# A minibinder for a JAB domain-containing protein

The target is a JAB domain-containing protein from Candidatus Altarchaeota.

Target sequence: MRIKRNVLEFILGVSRKTYPKEFIGLLRGGPEIIEEVLLIPGSLFGENFATIRLDTKPIDPSIIGSVHSHPGNSLTPSKADLRFFNKTGFIHLILKYPYKDIKDVAAYDNMGNRLELIVEE

Starting binder: SYEELIKKYIEEIAEEGAKFIGDMKLKGEIKREFEEASEKFIKKTGNKHHLVDNLKVLANSIKYYHKNGYPKEQAEEVIKGMLVFLKSDN

Every structure here, and every gain, loss or tie, is a computed estimate rather than a measurement.

## Helix 4 and its neighbours

What do Q74M, in helix 4, and N90R, at the chain's end, do to the starting binder?

Result: Predicted binding is weaker, so the start remains the working design. Q74 hydrogen-bonds to the backbone of target N48 and A50, whereas methionine only rests against target F49. R90 gives up the contact N90 has with target K17, and the binder shifts.

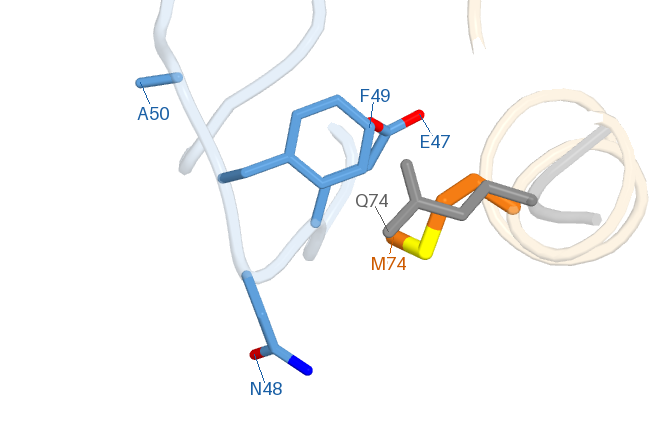
Q74M beside target N48, F49 and A50, with the old side chain gray, the new one orange and target residues blue. Each close-up shows one of several predicted models, with close polar atoms joined by dashes; the description keeps to bonds found in a majority of the models.

How does V57I, in helix 3, fare with the loop mutation Y70F?

Result: The variant underperforms in silico and is dropped. V57 sits against target F10, V37 and L39, and Y70 hydrogen-bonds to the backbone of target A50. Phenylalanine lacks the hydroxyl for that bond, but the variant cannot be placed reliably, leaving the cause open.

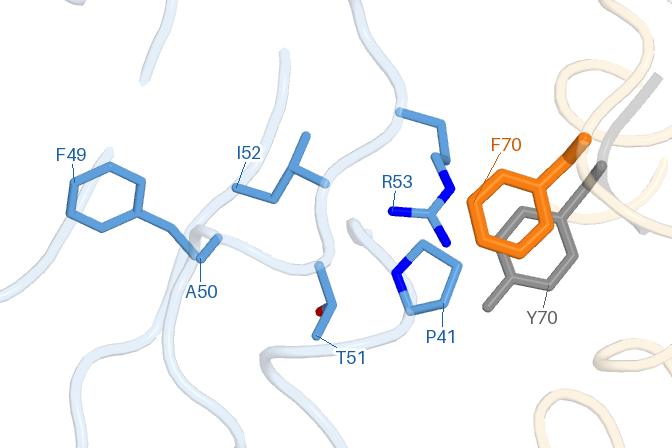
Y70F near target P41, A50 and I52.

What if V78L lengthens a helix 4 side chain by one carbon?

Result: Predicted binding is far stronger, and V78L enters the working design. Valine touches target P41 and F49, while leucine touches P41 and L39. The binder shifts, bringing its L58 onto target L39 and its F41 onto target K17, though its Y64 and Y70 lose some packing. Leucine's reach probably seats it better on this hydrophobic patch.

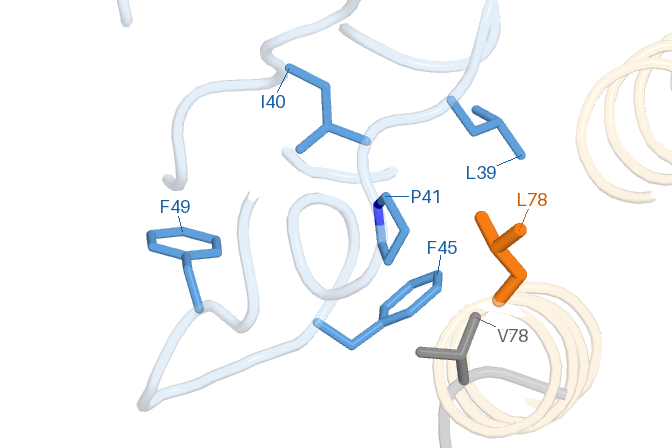
V78L with target L39, P41 and F49.

And if L78E puts a charge there?

Result: This variant comes out far behind in the prediction, so leucine stays. No dependable complex emerges, plausibly because burying a carboxylate against nonpolar target L39 and P41 is costly.

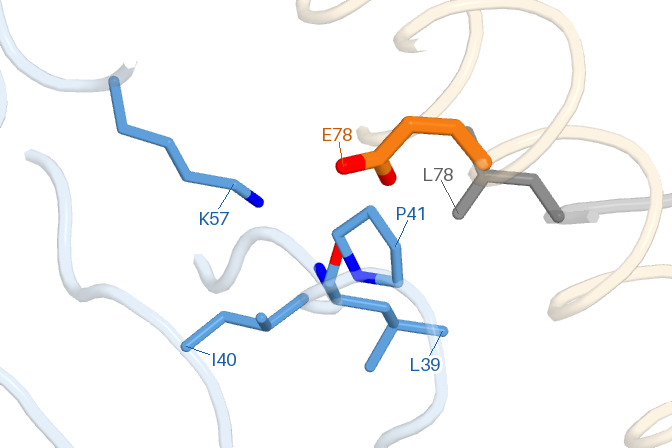
L78E beside target L39, I40 and P41.

What happens when G81F adds a ring to helix 4?

Result: It underperforms badly in silico, and glycine is kept. G81 only grazes target F45, whereas phenylalanine reaches target V14, T18 and L44. However, binder L58 and S61 lose their packing against target L39, suggesting that the bulk disturbs how helix 3 sits.

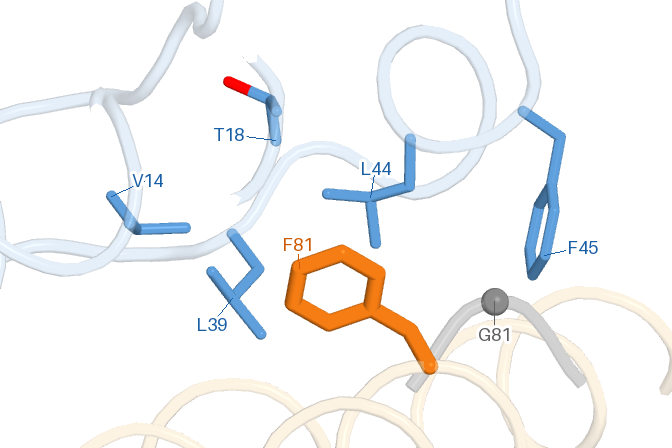
G81F among target V14, T18, L44 and F45.

## Helix 3 and the target helix around F10

What follows from D53Q in helix 3 together with S88Q in the tail?

Result: Predicted binding is much weaker, and neither is kept. Q53 replaces a like-charge approach to target E9 with a hydrogen bond. Q88 retains the backbone hydrogen bond to target K17 but loses serine's other one. The binder also moves, losing packing on target L39, which may outweigh the relief of charge repulsion.

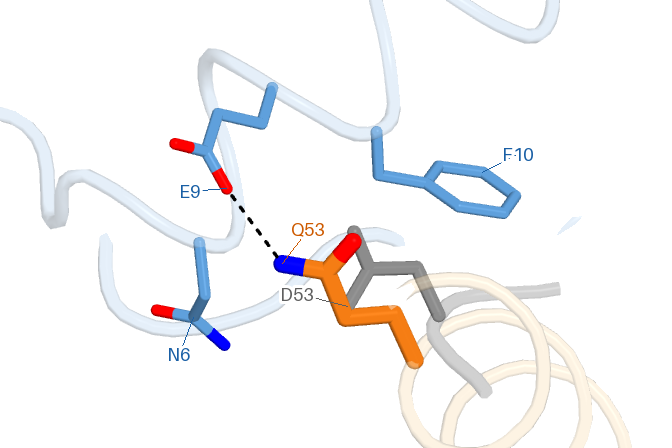
D53Q near target N6, E9 and F10.

How about H50F and N54S, a turn apart on helix 3?

Result: The pair outperforms the working design in silico and is carried forward. H50 scarcely reaches target R16, but F50 lies across target F10, G13 and V14. Position 54 only brushes target F10 either way. A ring fitting over the space left by glycine is a likely explanation, although neither mutation is tested alone.

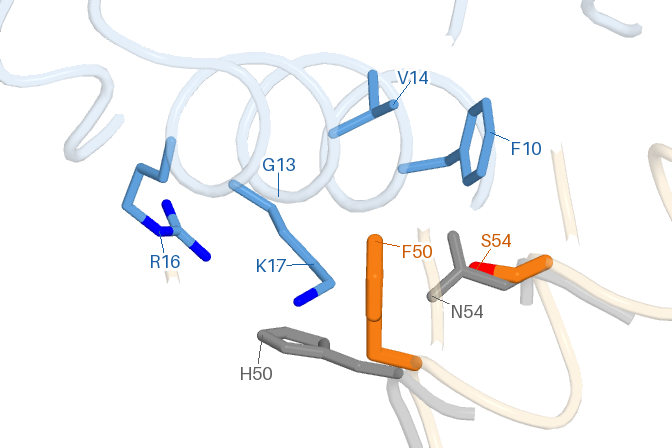
H50F and N54S facing target F10, G13 and V14.

Does trimming a side chain with V57A matter?

Result: Predicted binding is about the same, and valine stays. Alanine still touches target F10 and L39. Binder L58 and S61 lose their packing on target L39 here too, so that loss alone cannot explain the earlier setbacks.

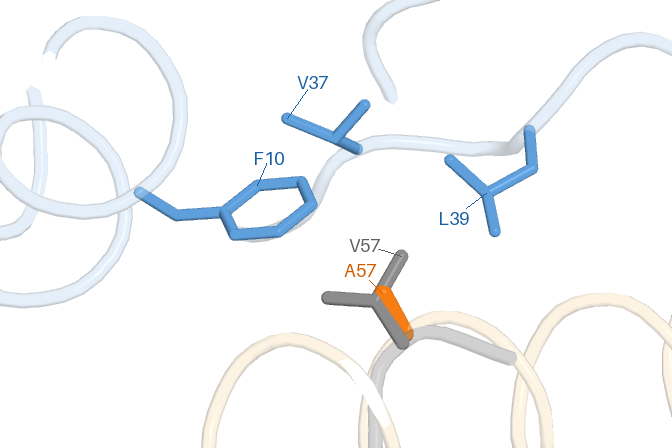
V57A with target F10, V37 and L39.

What about going larger, with V57W plus V84L in helix 4?

Result: The prediction is roughly a tie, leaving the working design unchanged. Tryptophan keeps target F10 and trades L39 for N6, V7, E36 and V37. L84, like valine, meets target F45. Contacts elsewhere both form and break, and the wider footprint brings no evident advantage.

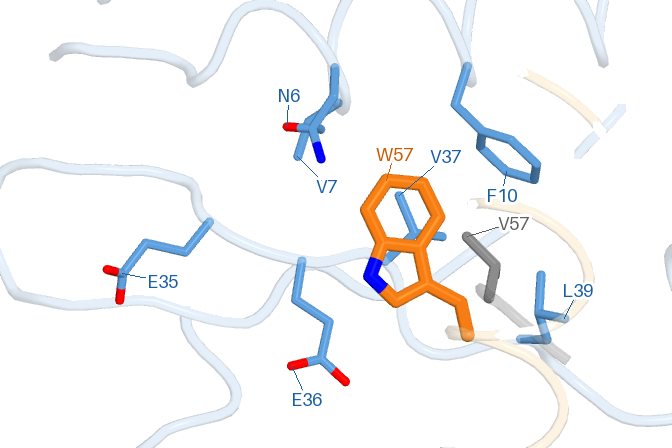
V57W among target N6, V7, F10, E36 and V37.

Where does D53N lead when combined with Q74V?

Result: This variant comes out ahead in the prediction and becomes the working design. Neutral N53 leans on target F10 and removes the like charge near target E9. V74 touches target P41 as glutamine does, but is nonpolar. Either could help, though the D53Q variant shows that removing the charge is no guarantee.

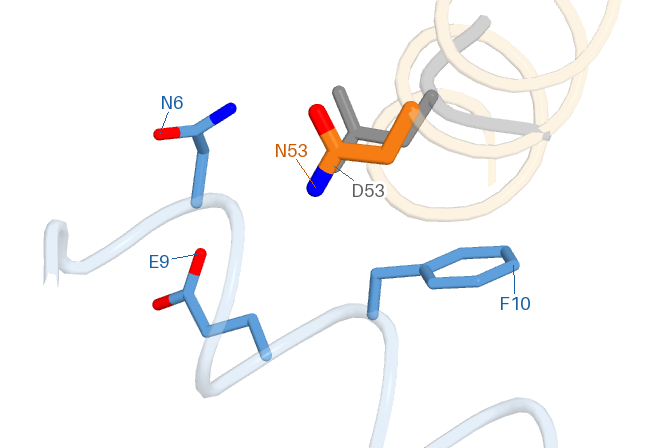
D53N beside target N6, E9 and F10.

## Around target L39 and its flanks

What comes of pairing V57D with Y70V?

Result: Predicted binding is far weaker, and both are discarded. Aspartate remains against target F10 and L39 but loses V37, while V70 loses tyrosine's contact with target K57. Since the alanine and tryptophan variants hold level, charge at 57 is a likelier problem than size, though Y70V may contribute.

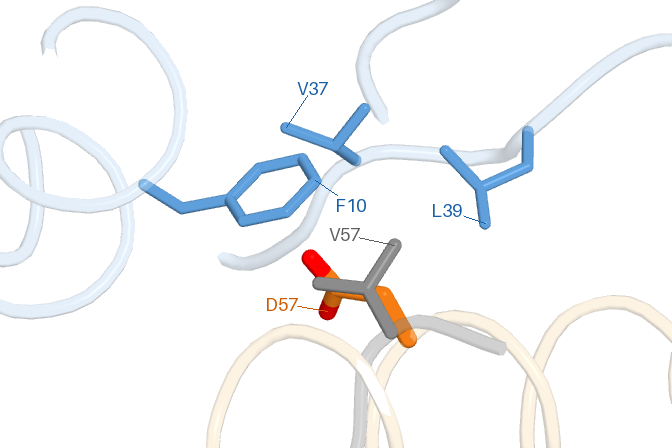
V57D facing target F10, V37 and L39.

How does an aromatic ring, L78F, compare with leucine?

Result: It underperforms in silico, so L78 remains. The ring keeps target L39 and P41 and adds I40, but binder V57 parts from target V37 and binder L58 from target L39. The site appears to suit leucine's intermediate size.

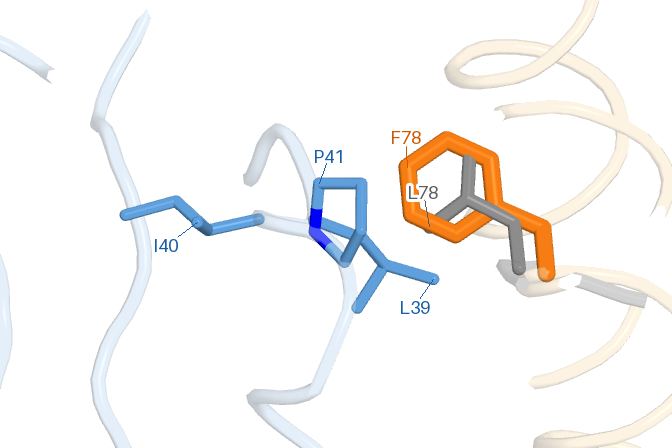
L78F against target L39, I40 and P41.

Suppose Y65V in helix 3 accompanies V74L in helix 4?

Result: The pair falls far behind in the prediction and is set aside. Y65 lies against target L38 and hydrogen-bonds to the backbone of target L39, whereas valine makes no lasting contact. Binder Y64 also loses target R28 and D60. L74 still meets target P41, so suspicion falls mainly on the missing tyrosine, without proof.

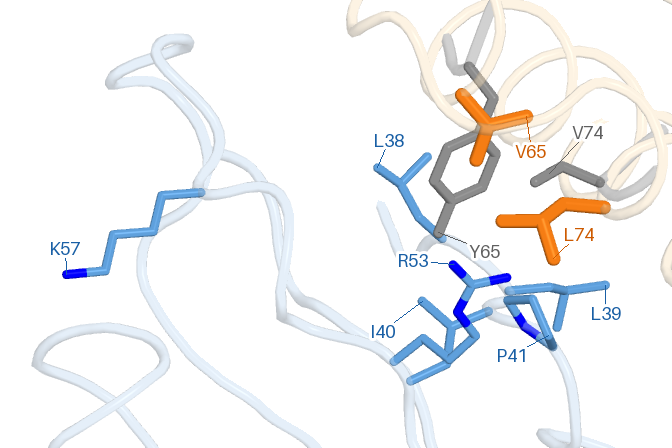
Y65V and V74L near target L38, L39 and P41.

What do N68Q in helix 3 and F85L in helix 4 change?

Result: Predicted binding holds about level, and neither is adopted. Residue 68 stays at the fringe of target D60. L85 keeps target V14 and K17, including the backbone hydrogen bond to K17, and exchanges T18 and L44 for F45. A smaller hydrophobic residue seems adequate here.

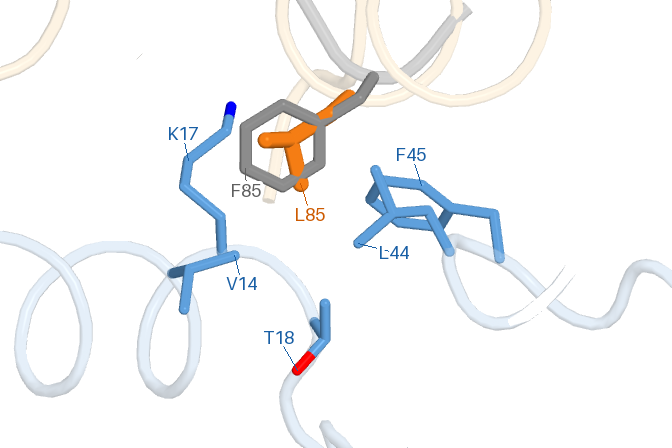
F85L among target V14, K17, T18, L44 and F45.

How does the binder respond to S61L in helix 3 with Y70D?

Result: It underperforms by a wide margin in silico, and the working design stands. Leucine cannot reproduce serine's hydrogen bond to the backbone of target L39, and aspartate removes the ring resting on target K57. Either might matter, but the modelled placement is too uncertain to tell.

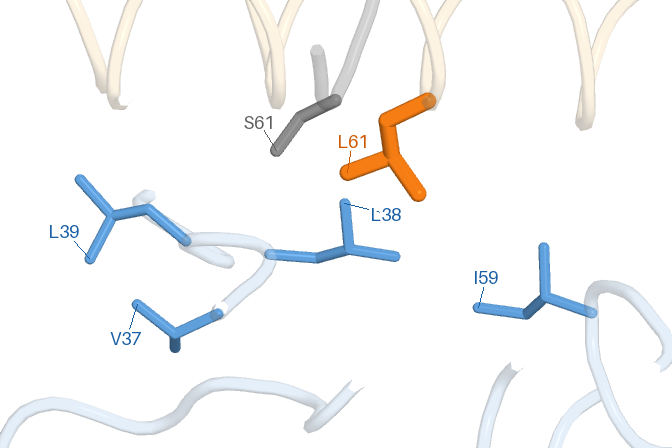
S61L beside target V37, L38 and L39.

## The hydrophobic faces of helices 3 and 4

What is the effect of F50Y alongside L86P?

Result: Predicted binding is much weaker, so both are left out. Tyrosine adds a hydroxyl to the ring covering target F10, G13 and V14. L86 hardly contacts target K17, but proline could distort helix 4. With no trustworthy model of the complex, both explanations are conjecture.

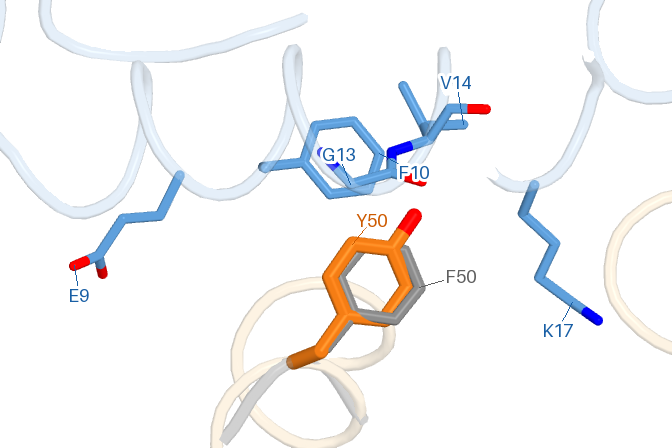
F50Y, laid onto the earlier design's pose, with target F10, G13 and V14.

And what of Y70F combined with L78W?

Result: The variant comes out far behind in the prediction and is not retained. F70 preserves the contact with target K57. W78 keeps target L39 and P41 and adds packing and a hydrogen bond at I40, yet binder L58 loses target L39. As with L78F, excess bulk is a plausible cause, though Y70F may share the cost.

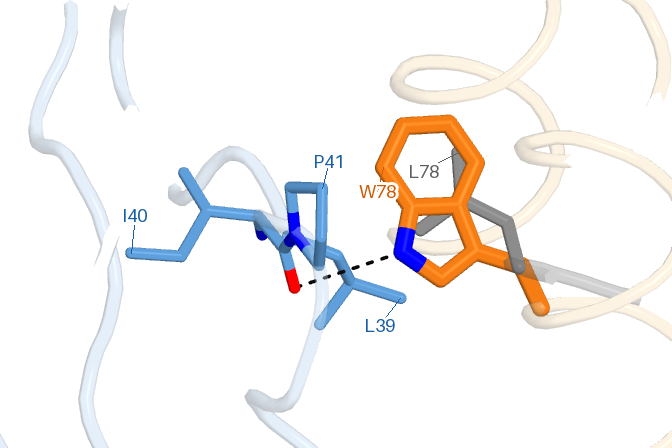
L78W with target L39, I40 and P41.

## What this target wants from a binder

The best design carries H50F, D53N, N54S, Q74V and V78L. It far outperforms the start in silico, with a confidently modelled interface.

Final binder: SYEELIKKYIEEIAEEGAKFIGDMKLKGEIKREFEEASEKFIKKTGNKHFLVNSLKVLANSIKYYHKNGYPKEVAEELIKGMLVFLKSDN

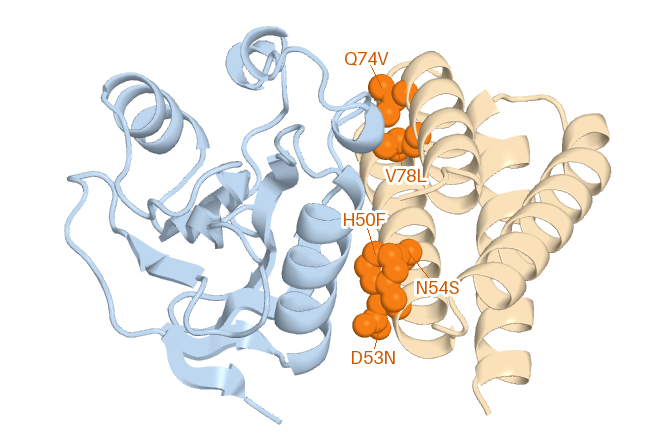
The final complex, with the target pale blue, the binder pale orange and side chains that differ from the start as orange spheres.

The predictions favor hydrophobic side chains of fitting size on two target patches. Over target L39 and P41, the clearest preference is leucine at binder position 78, ahead of valine and phenylalanine. Over target F10, G13 and V14, they favor binder F50, tested together with S54. Neutral N53 and nonpolar V74 are likewise favored as a pair.

The favored binder also keeps S61 and Y65, which hydrogen-bond to the backbone of target L39, Y64 against target D60, and S88 and N90 at target K17. Evidence for these comes only from contacts and paired mutations. Binder positions 57 and 85 appear more forgiving among the hydrophobic residues tried.

The predictions argue against glutamate or an aromatic ring at binder position 78, and against bulk at 81. Less certainly, they disfavor a negative charge at 57, proline in helix 4, and replacing the side chains that hydrogen-bond to the target's backbone.